# Mutating a minibinder against a Halarchaeum adenylylsulfate kinase

A histidine sits in a surface loop of the target, adenylylsulfate kinase from Halarchaeum, with a threonine and a tyrosine nearby. A 64-residue minibinder was modelled against this site. All structures and effects on binding were computed, and none was measured.

Target sequence: MRLLLCGPPGAGKSTLATRLQWRLARRSVGCAVYRSDDYARRTYERLHERARAPRDCIVDATFHRRAWRERFRELADTRLVHVTADRDTCLRRDRARDGIGRAGVEAVYSALEEAPPDADFTLDTEILPVETALDLLDARVREWYDLRPGRAVSPLARRGD

Starting binder sequence: MSKPITFRNSEEQRKFFTFILKESDVDVDPDMTNKELGALLIEYIGDIAKKDFEEVKELMAKEE

Predicted starting complex, target first:
């Protein structure tokens, strides 16, 4: 499974990625975390190269550009999670970490204020304490693992693949 | 609450240009001036597929 976290800086993606990786490890599921912040150049191309490997991964980036969301979606077993919070919360968190600055946060937030049409799940970290948000994400990820070929048939699964 | 996007100084402008270019996988040389970075951003808007152009166009429109 390839889990793409999508959302503005300051929404909580990095924390959720790290915490979910720990929960998966406790269940003997090895999951790599690839972060856009770890690359200075060719960032999305290098993330895409890493995500092609036949291993479970979490990709922590904004994914505010549709072209990259579409390209990563071509990889098998990909899920897109939209992570959001209020605009002022994102700005405050970015400033507290000396992040990318107001103009960049505003730009990405405007592009991702609403969930992308292809988002598989939306998680609002403004309303939810981090542990509750993580519980919901973890429950949804476990459901997605159960829907993989050869595991189980969801009673809510649609026909027409 | 909608706020106009403004740059208080050249450092804030540089952070914005650098971030947007990185998000488009455009390589940025640390020695580039803000003028060069801005020109590069405009060049890449013109080369980007039209479906991505509206996102960048909205961002650039709020700077003025």
């Amino acid at each position: 499974m390839r889990l793409l976290l999508c959302g503005p800086p300051g929404a909580g993606k990095s924390t959720l990625a790290t915490r979910l990786q720990w929960r998966l490890a406790r269940r003997s599921v090895g999951c790599a975390v690839y972060r856009s912040d770890d690359y200075a150049r060719r960032t999305y191309e290098r993330l895409h190269e890493r995500a092609r490997a036949p291993r479970d991964c979490i990709v922590d980036a904004t994914f505010h550009r549709r072209a990259w969301r579409e390209r990563f979606r071509e990889l098998a077993d990909t899920r897109l999670v939209h992570v959001t919070a209020d605009r002022d919360t994102c700005l405050r968190r970015d400033r507290a970490r000396d992040g990318i600055g107001r103009a960049g946060v505003e730009a990405v937030y405007s592009a991702l204020e609403e969930a992308p049409p292809d988002a598989d799940f939306t998680l609002d970290t403004e309303i939810l304490p981090v542990e509750t948000a993580l519980d919901l994400l973890d429950a949804r990820v476990r459901e997605w693992y159960d829907l993989r070929p050869g595991r189980a048939v969801s009673p809510l699964a649609r026909r027409g693949d | 609450m909608s706020k106009p996007i403004t740059f208080r100084n050249s450092e804030e402008q540089r952070k914005f240009f650098t971030f947007i270019l990185k998000e488009s996988d455009v390589d940025v040389d640390p020695d580039m001036t803000n003028k060069e970075l801005g020109a590069l951003l405009i060049e890449y808007i013109g080369d980007i597929a039209k479906k991505d152009f509206e996102e960048v166009k909205e961002l650039m429109a709020k700077e003025e």

Each design was made from, and compared with, the best binder so far, called the parent. All mutations were in the binder.

## F7Y + F16Y

The binder's Phe7, in a loop, rested on the target's Ala103, and Phe16, in helix 1, lay against Ala103 and Gly104. Replacing both with tyrosine was expected to reduce affinity. No reliable pose emerged. The added hydroxyls may have suited this small, nonpolar surface poorly, though their effects were not separated.

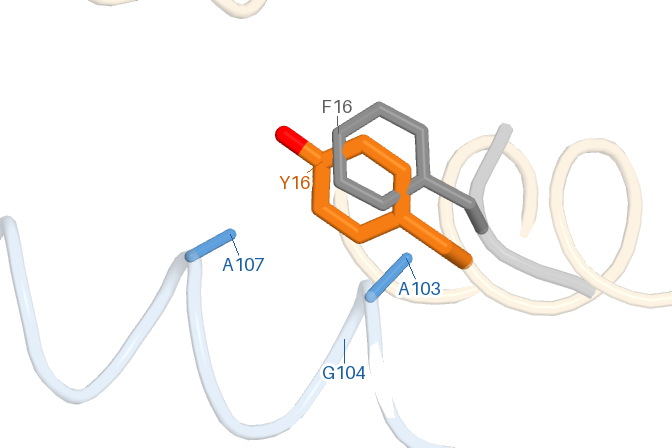
F16Y near the target's Ala103, Gly104 and Ala107, with the old side chain gray, the new one orange and target residues blue. Throughout, dashed lines are the polar contacts of just the one model drawn; the text follows the consensus of the predictions, so the two can differ.

## Q13L

Gln13, in helix 1, had no consistent contact with the target. With leucine there, predicted affinity was lower. The binder could not be placed with confidence, and the contacts offered no explanation.

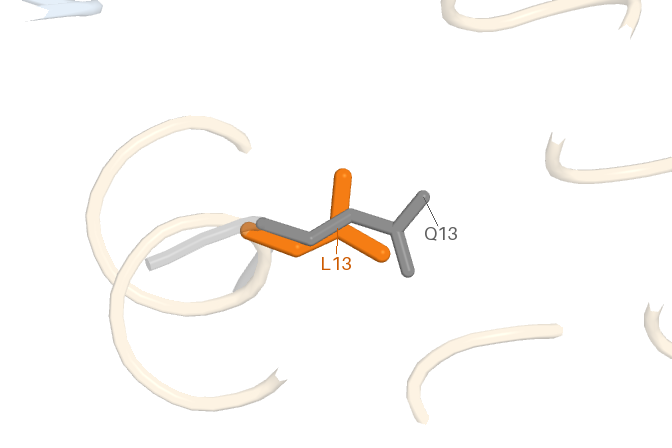
Q13L, with no target residue close enough to draw.

## F7Y

Here only Phe7, the loop residue on the target's Ala103, was changed. The design was a poorer predicted binder and had no dependable pose. One hydroxyl was thus enough to do harm, perhaps because it was hard to accommodate beside a methyl group.

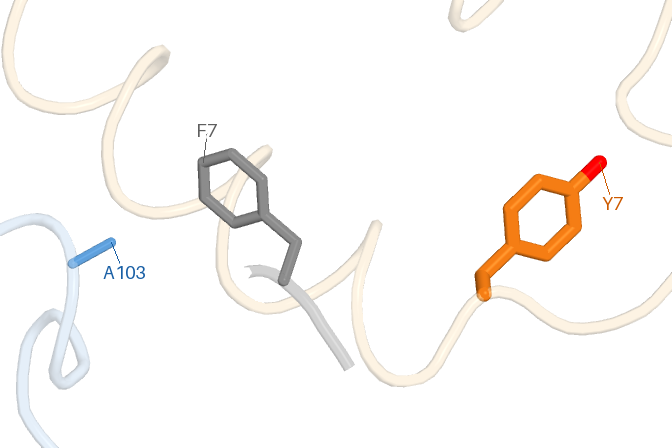
F7Y laid onto the parent's pose, beside the target's Ala103.

## F7A + I20V

These mutations shortened Phe7, on the target's Ala103, and Ile20 of helix 1, which grazed Ala107. The design was predicted to bind more weakly, and its placement was uncertain. Smaller side chains probably covered the two alanines less well, although either mutation could have been responsible.

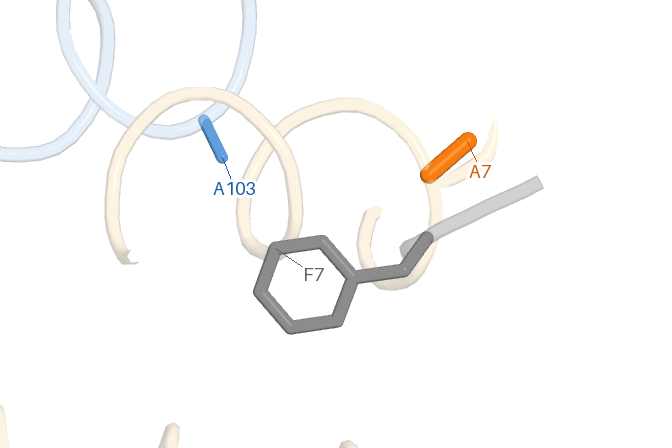
F7A laid onto the parent's pose, beside the target's Ala103.

## N9D + I45P

Asn9 and Ile45 lay in binder loops, neither in steady contact with the target. Predicted affinity was much higher, and this design became the parent.

The new residues made no steady contacts either, but the pose shifted. The binder's Phe16 reached the target's Ala107, and its Asp47 lay against Arg65 and hydrogen-bonded to the Arg66 backbone, while its Asp27 lost a backbone hydrogen bond with the target's Arg42. Proline may have stiffened its loop in a useful shape, but the gain belonged to the pair.

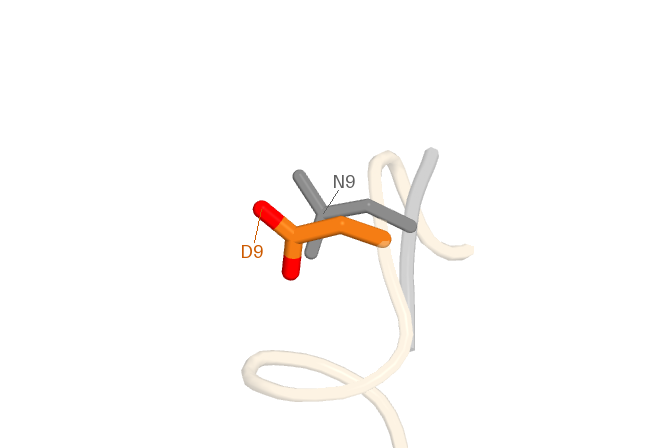
N9D, with no target residue within drawing range.

## K15F + F19S

In helix 1, Lys15 hydrogen-bonded to the target's Gly99 backbone and leaned on Ile100, while Phe19 covered Ile100, Gly104 and Val108. The mutations were expected to reduce affinity sharply. No convincing pose remained, plausibly because phenylalanine could not supply lysine's hydrogen bond and serine left a hydrophobic patch uncovered.

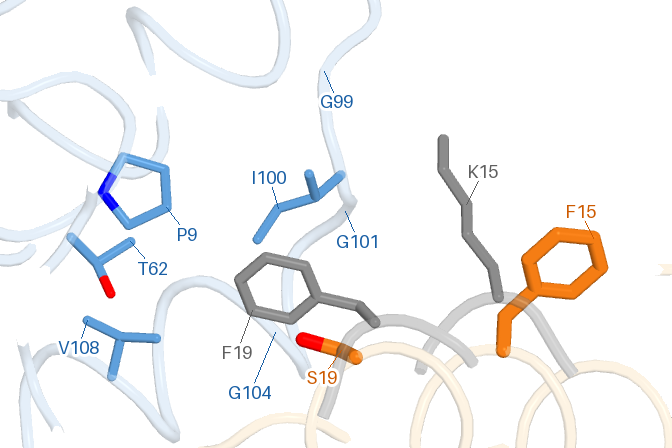
K15F + F19S laid onto the parent's pose, with target residues including Gly99, Ile100, Gly104 and Val108.

## D27S + K51P

The binder's loop residue Asp27 brushed the target's Arg41 and Arg42, and Lys51, in helix 3, hydrogen-bonded to the target's Ser110. This design was a far poorer predicted binder, without a reliable pose. Proline would remove that bond and might distort the helix, while serine gave up a negative charge near two arginines.

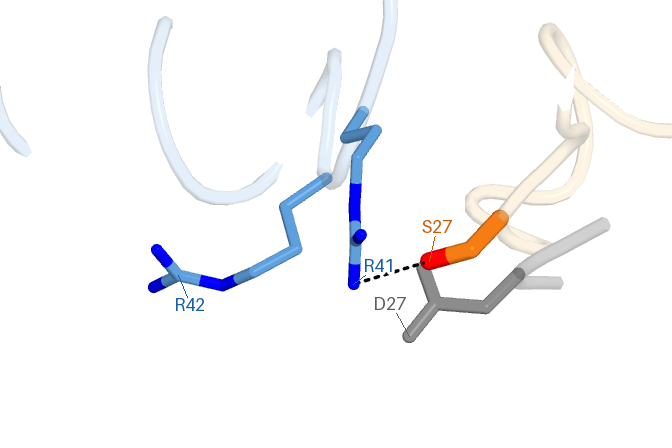
D27S beside the target's Arg41 and Arg42.

## I20M + E55S

Ile20 made only glancing contact with the target's Ala107, and Glu55, in helix 3, had no steady partner. The design was predicted to bind more tightly and became the parent.

Met20 now rested on Ala107, and the binder's Lys50 gained a backbone hydrogen bond with the target's Glu114. Ser55 made no steady contact. Methionine's longer, flexible side chain may have filled a gap, though it was not tested alone.

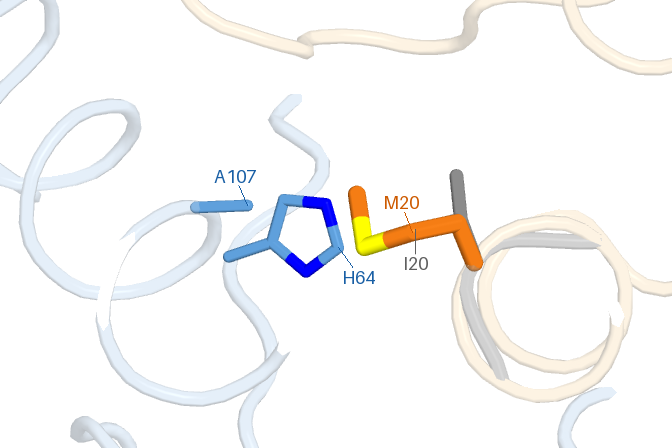
I20M near the target's His64 and Ala107.

## E23F + D52F

Glu23, in helix 1, nestled against the target's Tyr44, Thr62 and His64, hydrogen-bonding to all three, and made a backbone hydrogen bond with Trp68. Asp52, in helix 3, skimmed the target's Glu106, Ala107 and Ser110. With two phenylalanines, predicted affinity was far lower. The pose became uncertain, probably in part because a nonpolar ring could not satisfy glutamate's polar partners.

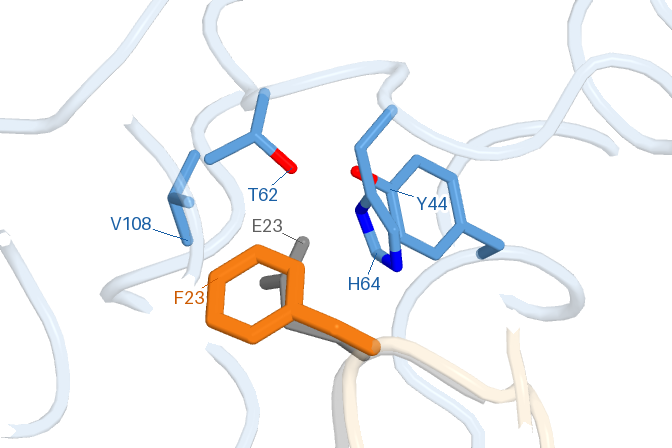
E23F among the target's Tyr44, Thr62, His64 and Val108.

## R8E

Arg8, in a binder loop, had no lasting contact with the target. Reversing its charge left predicted affinity about the same, and the parent was retained. Glu8 found no partner either, consistent with a side chain facing solvent in this pose.

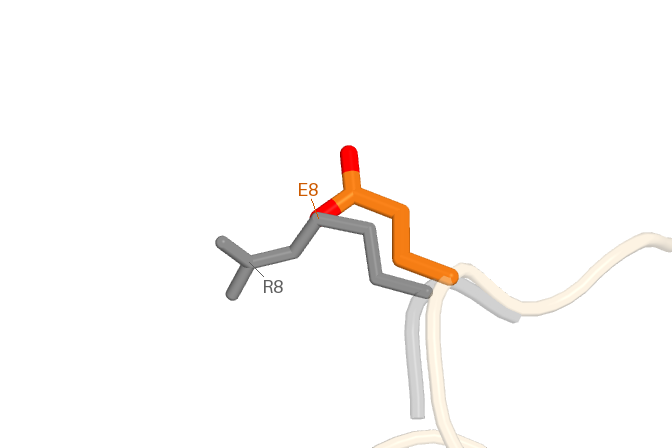
R8E, with no target residue near enough to show.

## E23Y + S24Q

Glu23 bonded to the target's Tyr44, Thr62 and His64, and its helix neighbour Ser24 lay against the target's Arg65. The pair was expected to reduce affinity greatly. No trustworthy pose was found. Tyrosine can hydrogen-bond, but it was probably too bulky to replace a compact carboxylate, and the larger Gln24 may have added crowding.

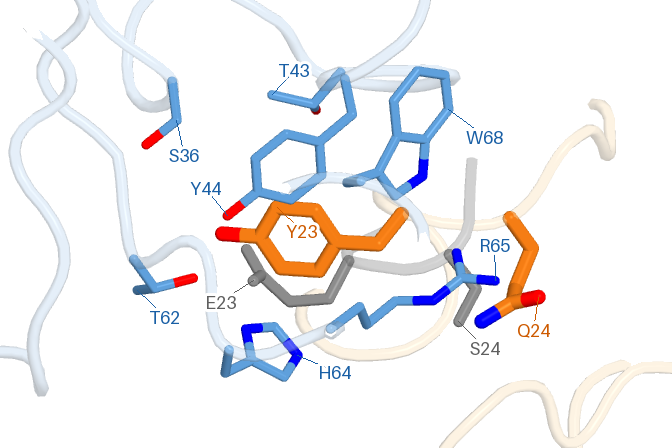
E23Y + S24Q, with target residues including Tyr44, Thr62, His64 and Arg65.

## Q13L

Gln13 still lacked a steady target contact in the parent, which now carried N9D + I45P and I20M + E55S. In this background, leucine was expected to enhance affinity, and it was carried forward.

Leu13 itself made no steady contact. The binder's Ser2 gained a hydrogen bond to the target's Arg87, and the target's Arg102 formed a backbone hydrogen bond with Thr6 and a salt bridge with Glu12. The binder's Phe16 lost contact with Gly104. Leucine may have repositioned the binder's N-terminal segment, an effect that apparently needed the earlier mutations, since Q13L had lowered predicted affinity in the starting design.

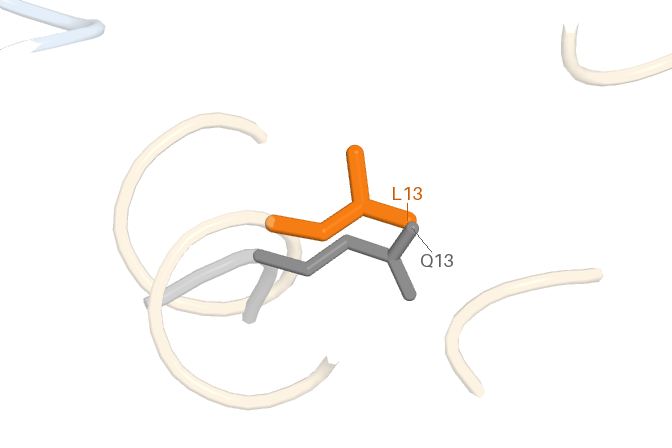
Q13L, with no target residue close enough to appear.

## E23N + K50Q

Glu23 held its hydrogen bonds to the target's Tyr44, Thr62 and His64, and Lys50, in helix 3, had a backbone hydrogen bond with the target's Glu114. The design was predicted to bind much more weakly.

Asn23 still touched all three partners but bonded only to Thr62, and the backbone bond with Trp68 disappeared. Gln50 kept its bond, while the binder's Thr6 and Glu12 lost theirs to Arg102. The shorter, neutral asparagine was the likelier cause, although Lys50's charge was also removed.

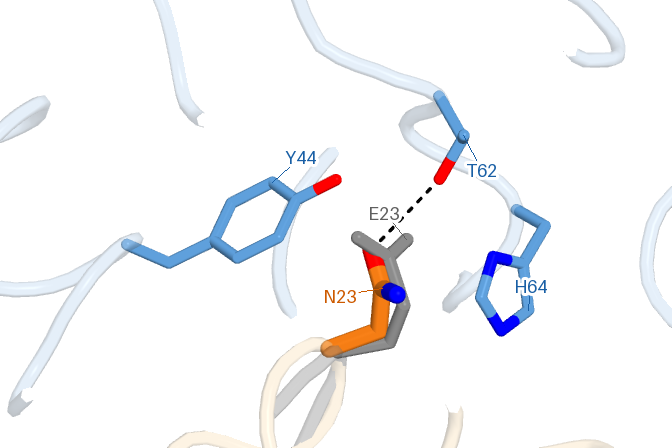
E23N beside the target's Tyr44, Thr62 and His64.

## K15R + F16Y

Lys15 bonded to the target's Gly99 backbone and lay on Ile100, while Phe16 covered Ala103 and Ala107. Predicted affinity was lower after these conservative mutations. Arg15 bonded to the backbones of both Gly99 and Ile100 but no longer packed against Ile100, and Tyr16 kept both alanine contacts. The lost packing or a hydroxyl near nonpolar surface may have outweighed the extra bond.

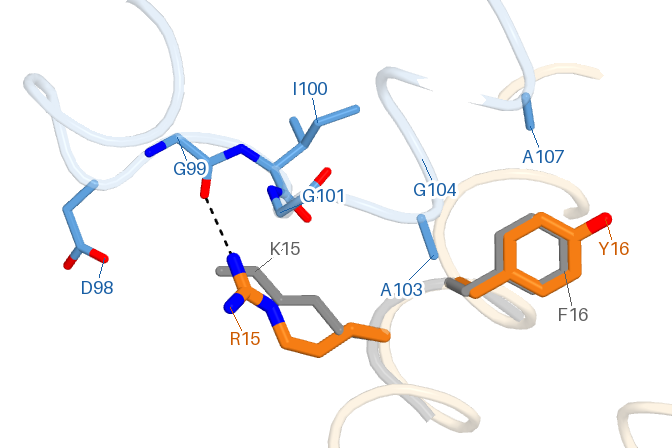
K15R + F16Y, with target residues including Gly99, Ile100, Ala103 and Ala107.

## A49S + K51E

Both binder residues met the target's Ser110, Ala49 by packing from a loop and Lys51 by a hydrogen bond. The result was a much poorer predicted binder.

Neither replacement held a steady contact. The binder's Lys15 gained a salt bridge to Asp98 and its Phe16 moved from Ala107 to Gly104, but the Ser2 bond to the target's Arg87 and the Glu12 salt bridge to Arg102 were lost. Releasing Ser110 may have loosened this side of the interface, possibly with repulsion between Glu51 and the target's Glu114.

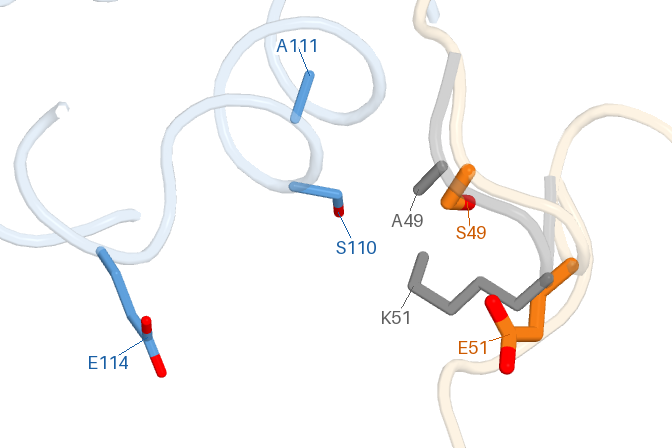
A49S + K51E near the target's Ser110, Ala111 and Glu114.

## F19L + K22Y

Phe19 covered the target's Ile100, Gly104 and Val108. Lys22, a helical turn away, bonded to the backbones of the target's Ser36 and Tyr39 and lay along Thr43. Predicted affinity was far lower, and no dependable pose remained. Leucine probably covered less of the patch, and tyrosine was unlikely to reproduce both of lysine's bonds.

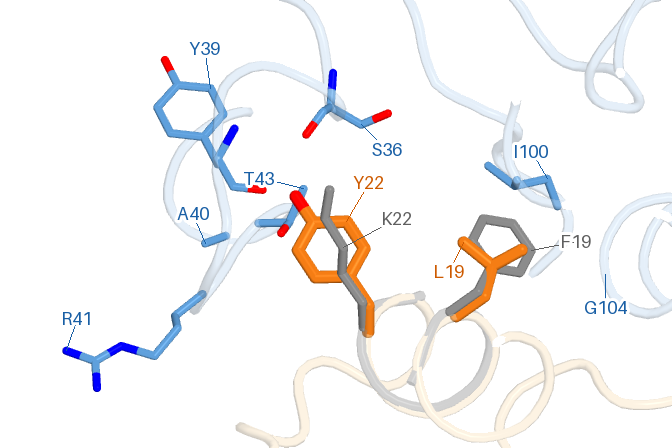
F19L + K22Y laid onto the parent's pose, with target residues including Ser36, Tyr39, Thr43, Ile100 and Gly104.

## The resulting binder and what the target favors

The best design carried N9D + Q13L + I20M + I45P + E55S. It had a confidently modelled interface and was a far better predicted binder than the starting design.

Final binder sequence: MSKPITFRDSEELRKFFTFMLKESDVDVDPDMTNKELGALLIEYPGDIAKKDFESVKELMAKEE

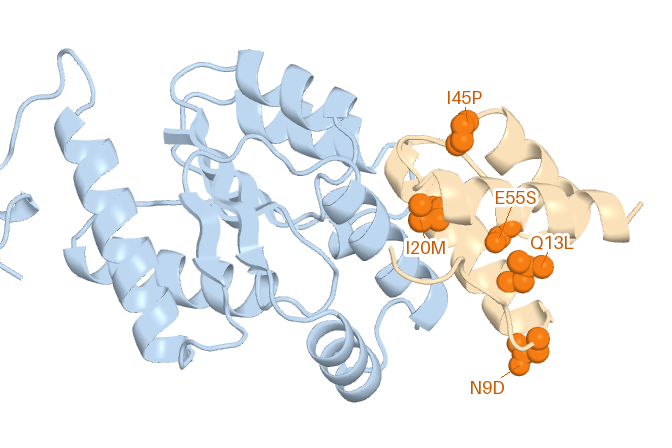
The final complex, with the target pale blue, the binder pale orange and the mutated side chains as orange spheres.

The predictions favored a binder whose first helix supplied both polar anchors and hydrophobic cover. Glutamate at binder position 23 suited the target's Tyr44, Thr62 and His64, and lysines at 15 and 22 suited its exposed backbone. Phenylalanines at 7, 16 and 19, with methionine at 20, covered the surface from Ile100 to Val108. At the edges, the binder's Ala49 and Lys51 held Ser110, its Glu12 paired with Arg102, and its Asp25, never mutated, bonded to the backbone from Thr43 to Glu45.

The predictions disfavored aromatic or shorter residues at 23, tyrosine at 7 or 16, smaller side chains on the hydrophobic patch, and proline or glutamate at 51, although most of these were tested only in pairs. They also favored exploring positions outside the contact surface, where a mutation's value could depend on the parent that received it.